Fitting a minibinder to an NADH-dependent flavin reductase

A tyrosine sat on one strand of the target, offering a hydrogen-bonding group among greasy neighbours. That target was an NADH-dependent flavin reductase from Actinomycetes, possibly a single domain of it, and the binder was a 94-residue minibinder. All structures and binding outcomes here were computational estimates, and none was measured.

Target sequence: MAAEVTPEEFRNAMARFPSGVVVVTASCEDDTPRGFTASSFCSVSLEPPLVLVCLADAADSSAVFARCDHFAVSVLAPEHQPLALLFATKGADKFSDALLQPSPFGLPTVREAPVQLDCAAYARYPAGDHTILIGRVTGVRLGEGSPMVYCEREFRRLC

Starting binder sequence: SDDDDDDKVKVFVFNFIKAKVKDGNRTLSEEEFDAVKKEVDKIVEKIVKELGGDDNVEELEPENGLPGLNIFAYKFKDKDGNSHQYIVQVQIER

Structure prediction before any mutation:
């Protein structure tokens, strides 16, 4: 008689927690970009300024993020829902979209995102089937729009 | 300088009207998922034919970054060689 939480039970619980949505990007050694969508983003520290994001070890981009020295984080607005879905899809052509623009480090960021962060990789911690990627924030750019919310398996606006 | 229609990725969001679910916001059952997928596949097949695409439609899978996200994703080329990516978000209507 095992009383373990099933993956479905866990996903259902997490879907009820409202979160922001980010797109995280980095480049391979050959400058080929990679990126993913996540809701597992939060602040970690003020001094130094640290954030985290969690990446599935099975994700197509996991090898790049395991070794990258820099990555970018774009906090999405509701108008970016197509990008949120695009970067949440394995095998999609993610980087030809006109809503992407280069950061000062040449990494793709989301144009007009409410927040763009430049990050230096700070630490990585394996945690189950994910890696917790910690970034030291080295640059901040703020846009005008309101951030989107992901909750109950839907993308929503703040009222 | 934004007239590059041939290279744009298309993303669609569908709301499906299906049988109401007693417990509200949950993962689709396997049977519900299969029924929705059959409807989406028919729509995508029609679009591929209208664009003159070949039968090499690639189905793509979601990643685990957004808990419980229900999507179907497709990639194909039309008769002119332009790439199309259709990402269909599925929501359960209450």
């Amino acid at each position: 008689m095992a009383a373990e939480v099933t993956p479905e039970e866990f996903r259902n619980a997490m879907a009820r927690f409202p979160s922001g949505v980010v797109v995280v990007t980095a480049s391979c050694e050959d400058d080929t970009p990679r990126g993913f969508t996540a809701s597992s983003f939060c602040s970690v520290s003020l001094e130094p300024p640290l954030v985290l994001v969690c990446l599935a070890d099975a994700a197509d981009s996991s090898a790049v993020f395991a070794r990258c020295d820099h990555f970018a984080v774009s906090v999405l607005a509701p108008e970016h829902q197509p990008l949120a879905l695009l970067f949440a899809t394995k095998g999609a052509d993610k980087f030809s979209d006109a809503l992407l623009q280069p950061s000062p480090f040449g990494l793709p960021t989301v144009r007009e995102a409410p927040v763009q962060l430049d990050c230096a990789a700070y630490a990585r911690y394996p945690a189950g089937d994910h890696t917790i990627l910690i970034g030291r924030v080295t640059g901040v750019r703020l846009g005008e729009g309101s951030p989107m919310v992901y909750c109950e398996r839907e993308f929503r606006r703040l009222c | 300088s934004d007239d590059d229609d041939d290279d744009k990725v298309k993303v669609f969001v569908f709301n499906f009207i299906k049988a109401k679910v007693k417990d509200g916001n949950r993962t689709l059952s396997e049977e519900e998922f299969d029924a929705v997928k059959k409807e989406v596949d028919k729509i995508v097949e029609k679009i591929v034919k209208e664009l003159g695409g070949d039968d090499n439609v690639e189905e793509l899978e979601p990643e685990n970054g957004l808990p419980g996200l229900n999507i179907f994703a497709y990639k194909f080329k039309d008769k002119d060689g332009n790439s199309h990516q259709y990402i269909v978000q599925v929501q359960i209507e209450r």

The tyrosine was Y150. In the starting model, a binder loop ran past it: L66 lay against target V21, T37, S39, Y150 and F155, while the backbones of P67 and L69 hydrogen-bonded to Y150. The binder's strands covered a target helix bearing L85 and the loop following it. Each mutant was made from, and compared with, the best design so far, called the incumbent.

With the loop edit P62E, the binder was predicted to bind about as tightly as the starting design. Proline had only grazed target A88, T89 and K90, and glutamate formed no salt bridge with that lysine. The position seemed to contribute little with either side chain, and the edit was not kept.

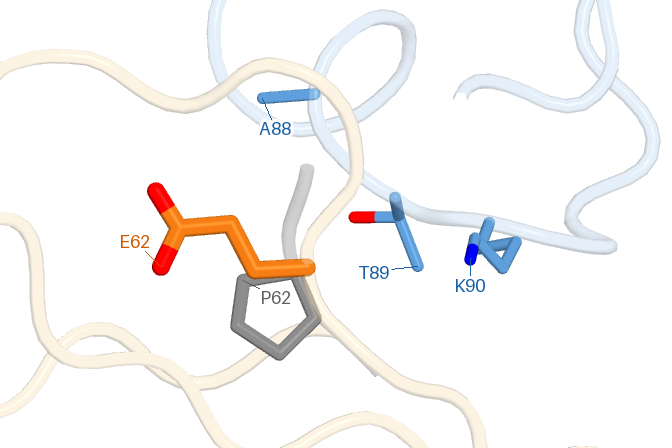
P62E beside target A88, T89 and K90, with the old side chain gray, the new one orange and target residues blue. The close-ups each come from a single predicted structure, whose polar contacts are dashed; the text follows the consensus of the predictions, so the two can differ.

The binder bearing R26L, in another loop, was predicted to stick better than the incumbent. Arginine had brushed target N12 and R153, and leucine brushed target R16 and R153. Removing a positive charge near target arginines may have eased repulsion, and farther away binder K10 gained a salt bridge with target D93. R26L was carried forward.

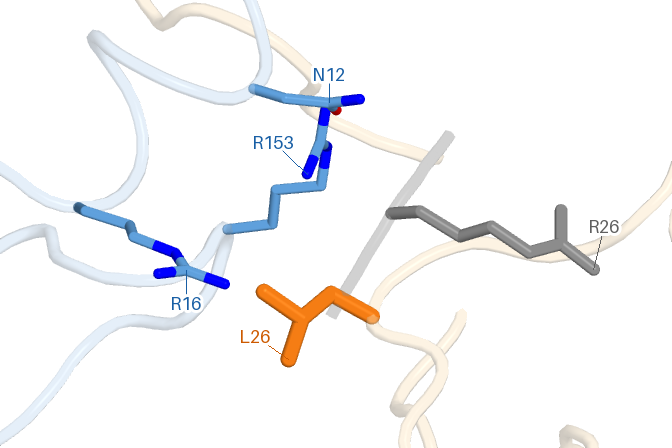
R26L with target N12, R16 and R153.

The mutant with F14H, L60Y, Q85N and Q89V, all on strands, was a far weaker predicted hit than the incumbent. Binder F14 had rested on target Q81, P82 and L85, and L60 on target T89, G91 and A92. The two glutamines had hydrogen-bonded to the target's D93 backbone and to Q81. No reliable pose emerged, so the damage could not be traced to any one edit, and all were dropped.

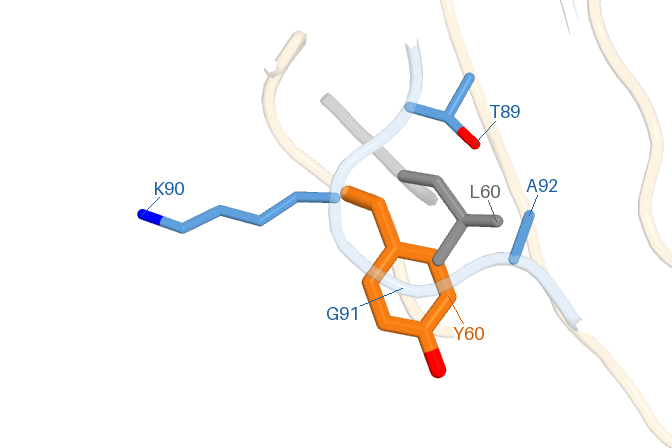
L60Y with target T89, K90, G91 and A92.

With the strand edits N15V, A19V and I71L, the binder appeared in the model to bind more tightly. Positions 15 and 19 had no lasting target contact before or after, although valine generally suits strands. At 71, isoleucine had only skimmed the target, whereas leucine settled against target L85 and T89. Binder F14 and F16 also gained contacts with target L86 and L85, respectively. Closer hydrophobic packing was a plausible cause, but the edits shared the credit and all entered the incumbent.

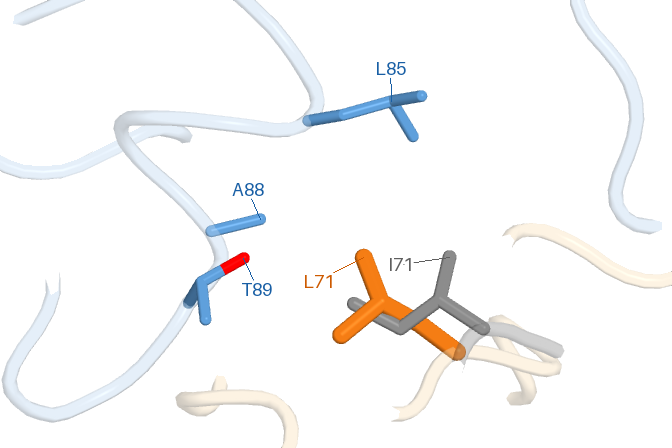
I71L with target L85, A88 and T89.

The binder bearing L71V was predicted to stick worse than the incumbent. Valine, shorter by a carbon and branched close to the backbone, hardly reached the target's L85 and T89. This suggested that the position needed leucine's reach, and leucine stayed.

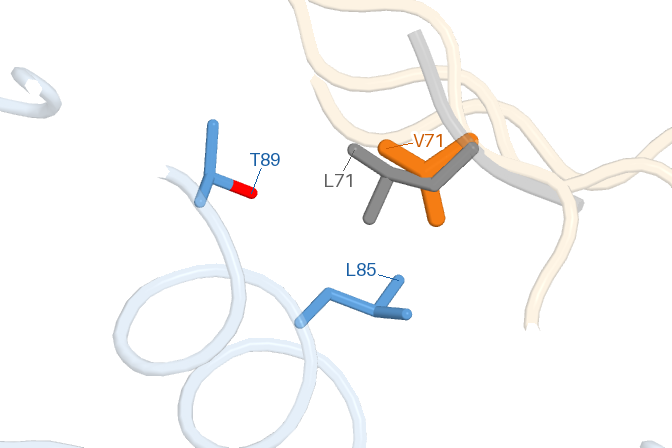
L71V with target L85 and T89.

The mutant combining F12G and F14Q on the first strand with N64F and G65P in the loop was a much weaker predicted hit. Glycine at 12 gave up the contact with target D93. Glutamine at 14 hydrogen-bonded to the target's P82 backbone but let go of L86, and phenylalanine at 64 found no steady partner. Binder G65 had paired its backbone with that of target S39, a bond that vanished with proline, which has no amide hydrogen to donate. That was a likely contributor, though not an isolated one. Nothing was kept.

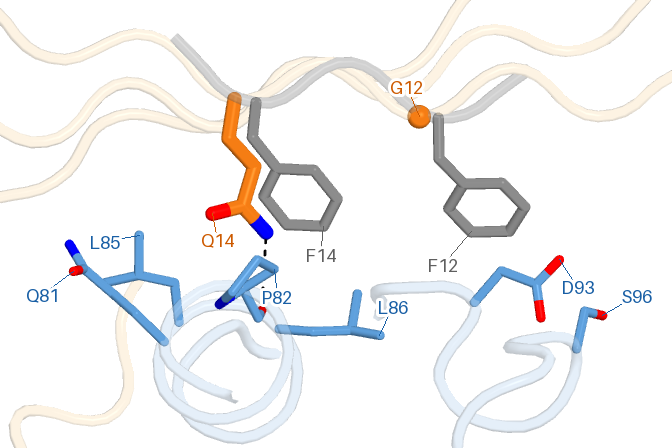
F14Q and F12G with target Q81, P82, L85, L86, D93 and S96.

With the loop edit G68Q, the binder was computed to bind far less tightly. The glycine backbone had hydrogen-bonded to target R153. Glutamine instead leaned on target R11 and R153 and bonded to the R11 backbone. Meanwhile binder G65 lost a hydrogen bond to target S39, L66 left target V21, and L69 lost its bond to Y150. A side chain here seemed to shift the whole loop, so glycine remained.

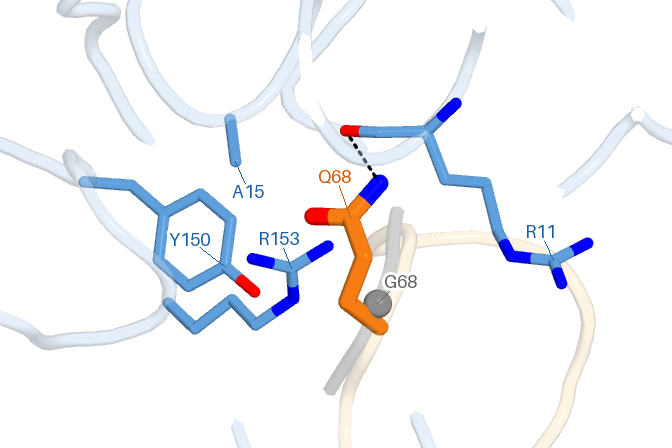
G68Q with target R11, A15, Y150 and R153.

The binder bearing L66T, L69K and Q89F was predicted to stick far worse than the incumbent. Threonine at 66 abandoned leucine's hydrophobic pocket and merely grazed target A88. Lysine at 69 lost both target L85 and the backbone bond to Y150. On the fourth strand, phenylalanine at 89 still touched target L85 and F155 but could not replace glutamine's hydrogen bond to target Q81. Polar side chains probably suited the greasy loop sites poorly, though the edits were not separated. The set was discarded.

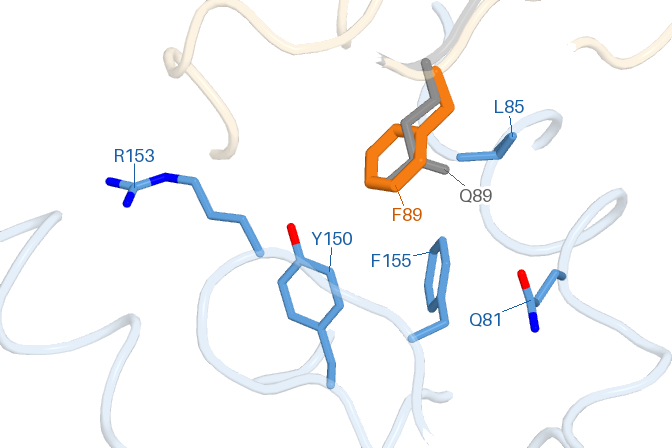
Q89F with target Q81, L85, Y150, R153 and F155.

The mutant with L71Q was a weaker predicted hit than the incumbent. Glutamine traded leucine's packing against target L85 and T89 for hydrogen bonds to T89 and the A88 backbone, while binder Q89 lost its bond to target Q81. A polar group must shed water to enter an interface, and the new bonds apparently did not repay that cost and the lost packing. Leucine was retained.

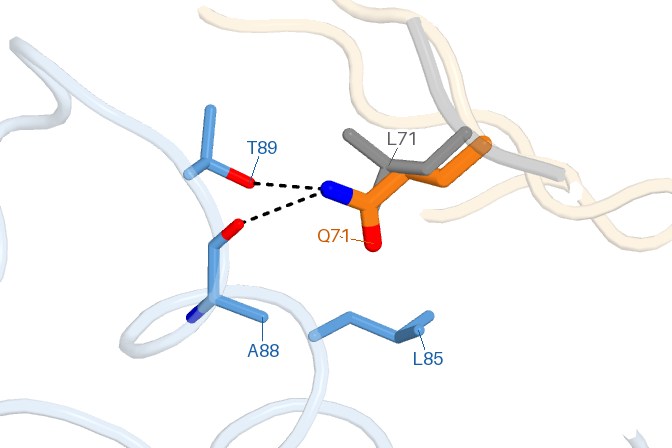
L71Q with target L85, A88 and T89.

With K10Y, L60N, E63R and G68T, the binder was expected to bind far less tightly. The model gave no trustworthy pose. The edits removed the charges that had paired binder K10 with target D93 and binder E63 with target K94, made L60 polar, and put a side chain on G68. The last change echoed G68Q, but any of them could have contributed, and none was adopted.

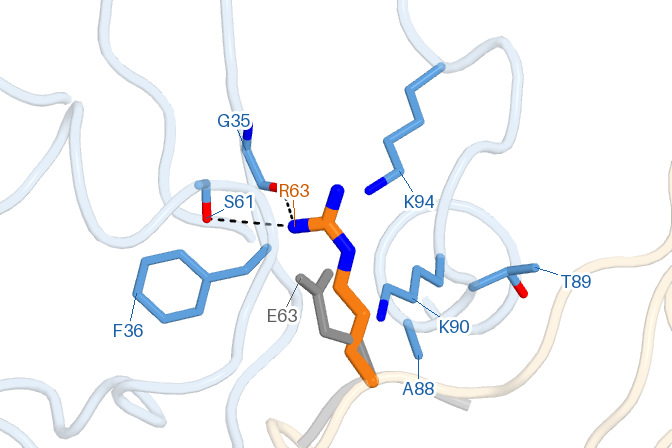
E63R with target G35, F36, S61, A88, T89, K90 and K94.

The binder bearing F12R, L66M and Q91K was predicted to stick worse than the incumbent. Arginine at 12 gained a salt bridge with target D97 and hydrogen bonds to S96 and the D93 backbone. Methionine at 66 kept leucine's partners and added target A38, while position 91 stayed at the fringe. Binder G65 lost a hydrogen bond to target S39, but otherwise the contacts did not explain the decline. The incumbent stood.

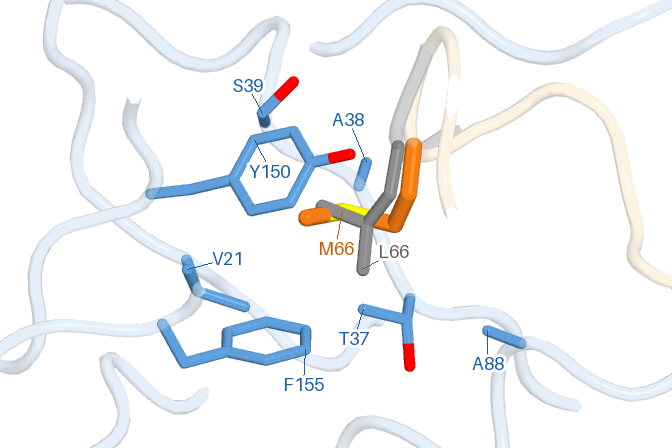
L66M with target V21, T37, A38, S39, A88, Y150 and F155.

The mutant with the loop edits L26F, N64Y and L66M was also a weaker predicted hit. Phenylalanine at 26 loosened the contact that leucine by then made with target R16, tyrosine at 64 reached target A56 and A58, and methionine again filled the pocket. Flexible methionine may have cost more to hold in place than leucine, but it was never tried alone. These edits were left behind.

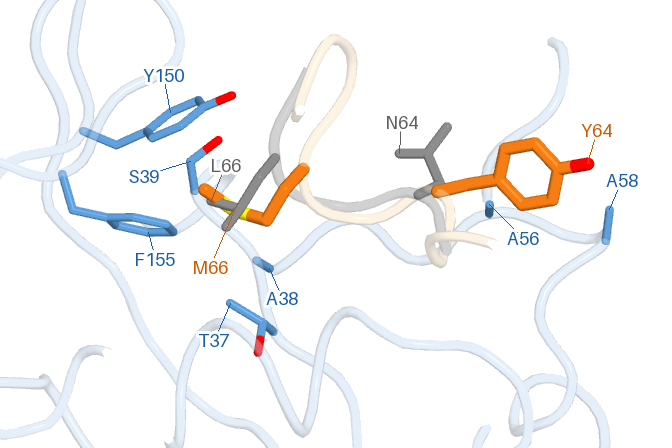
L66M and N64Y with target T37, A38, S39, A56, A58, Y150 and F155.

With F14E, P67Y and Q91T, the binder appeared in the model to bind just as tightly as the incumbent. Glutamate at 14 kept target P82 but lost L85 and L86. Tyrosine at 67 preserved the backbone bond to Y150 and added packing against target F10, R11 and M14, while threonine at 91 met target E154. Gains and losses may have cancelled, and the incumbent was unchanged.

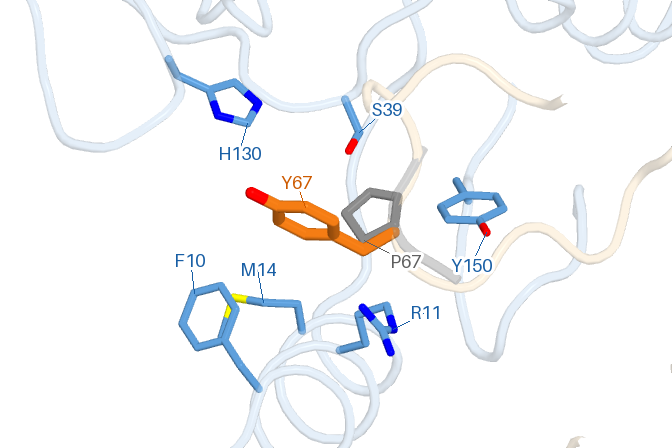
P67Y with target F10, R11, M14, S39, H130 and Y150.

The binder bearing L60F, P62F, P67L and Q89I was predicted to stick far worse. No dependable pose was found, leaving no new contacts to inspect. Losing two prolines could have loosened the loop, phenylalanine could have crowded target G91 and A92, and isoleucine could not hydrogen-bond to target Q81. These remained guesses, and the edits were dropped.

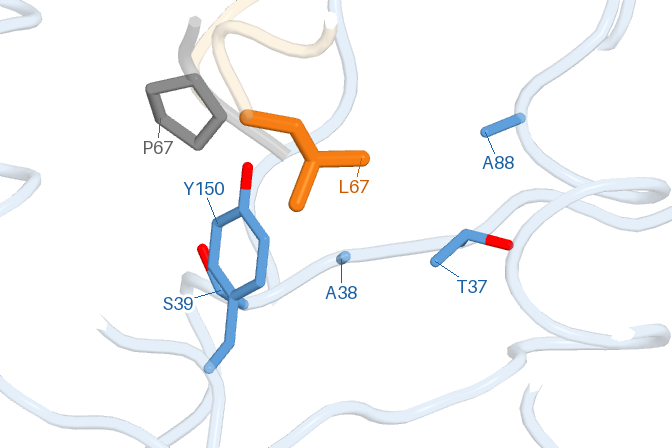
P67L with target T37, A38, S39, A88 and Y150.

The mutant with K10V, F12N, D41E and N64G was a stronger predicted hit than the incumbent. Valine at 10 replaced lysine's salt bridge to target D93 and hydrogen bond to S96 with packing against both. Asparagine at 12 left D93 and only brushed target L86 and D97. Neither E41, on the binder's helix, nor G64 held a target contact. The contacts offered no clear explanation, although glycine may have relaxed the loop. All four edits were carried forward.

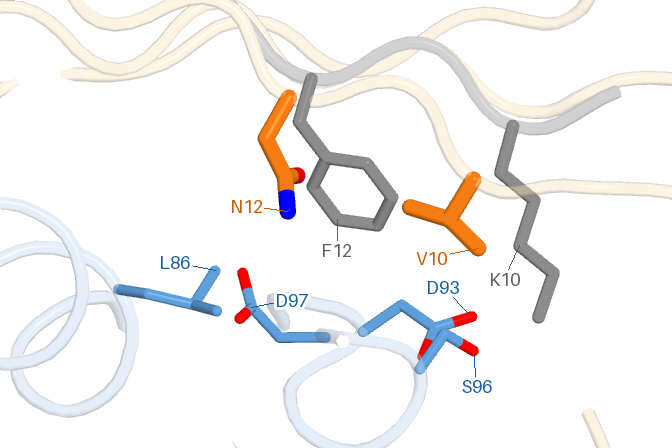
K10V and F12N with target L86, D93, S96 and D97.

With L66R, K75R and R94Q, the binder was computed to bind far less tightly. Arginine at 66 hydrogen-bonded to the target's T37 backbone but lost all of leucine's packing. Arginine at 75, on the third strand, bonded to the target's G91 backbone, and the terminal glutamine lost a faint touch with target E152. A charge at the hydrophobic pocket was the likeliest problem, in keeping with the mutant containing L66T. None was kept.

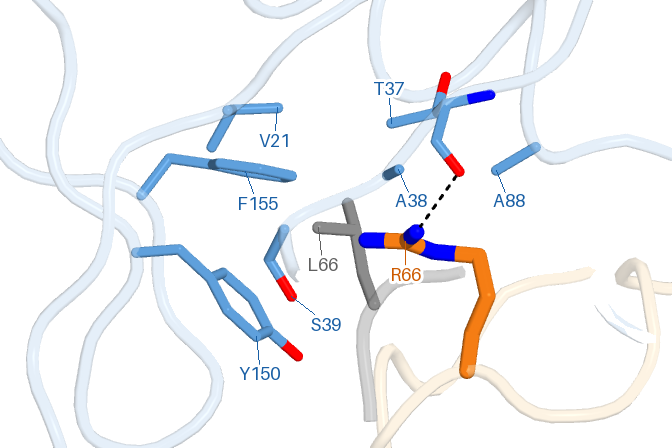
L66R with target V21, T37, A38, S39, A88, Y150 and F155.

The binder bearing N12Q, F14W, L60E and K75M was predicted to stick worse than the incumbent. Glutamine at 12 hydrogen-bonded to the target's D93 backbone, and tryptophan at 14 kept phenylalanine's partners while bonding to the P82 backbone. Glutamate at 60, however, withdrew from target T89, G91 and A92. Methionine at 75 took up the latter two, perhaps without making good the loss. The incumbent held.

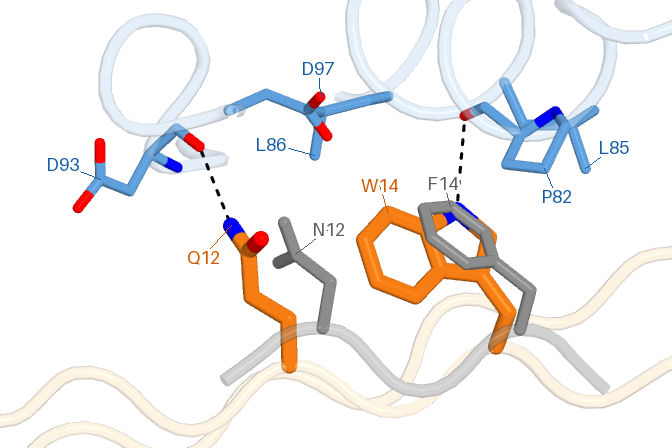
F14W and N12Q with target P82, L85, L86, D93 and D97.

The mutant with G68Y was a weaker predicted hit than the incumbent. Tyrosine lay against target R11 and R153, but the backbone bond to R153 disappeared, and binder L69 lost its hold on target Y150 and F155. As with glutamine, new side-chain contacts seemed to come at the expense of the loop's seating. Glycine stayed.

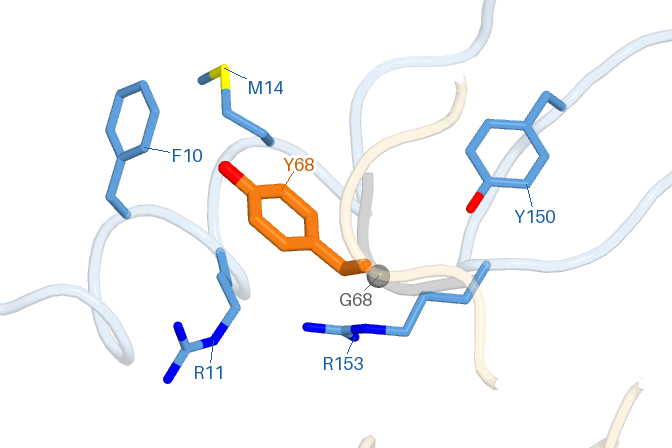
G68Y with target F10, R11, M14, Y150 and R153.

The best design overall carried K10V, F12N, N15V, A19V, R26L, D41E, N64G and I71L. It was predicted to bind far better than the starting design, with a confidently modelled interface.

Final binder sequence: SDDDDDDKVVVNVFVFIKVKVKDGNLTLSEEEFDAVKKEVEKIVEKIVKELGGDDNVEELEPEGGLPGLNLFAYKFKDKDGNSHQYIVQVQIER

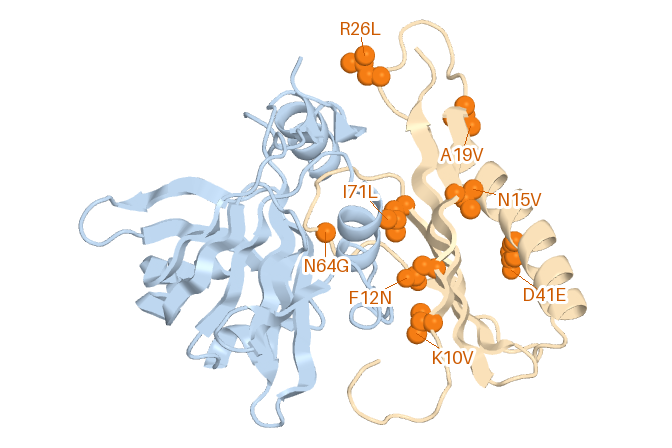
The final complex, with the target pale blue, the binder pale orange and side chains that differ from the start as orange spheres.

The predictions favored a binder loop held close to the target through its backbone, with E61 bonded to target K90, E63 to A88, G65 to S39, G68 to R153, and P67 and L69 to Y150. They favored glycine at binder position 68 and leucine at 66, in the pocket formed by target V21, T37, S39, Y150 and F155. Leucine was also preferred at 71, against target L85 and T89, over a shorter or polar side chain.

Support from combined edits was less direct, but pointed to keeping binder L60 against target T89, G91 and A92, L69 against target L85 and F155, and the acidic E63 near target K94. Binder F14, F16 and I87 covered the target's helix, while Q85 and Q89 supplied hydrogen bonds to target D93 and Q81. At binder position 26, near target arginines, leucine was favored over arginine. The changes to avoid were a side chain at 68, polar or charged residues in the leucine sites, probably proline at 65, and extra contacts bought by disturbing the loop's backbone bonds.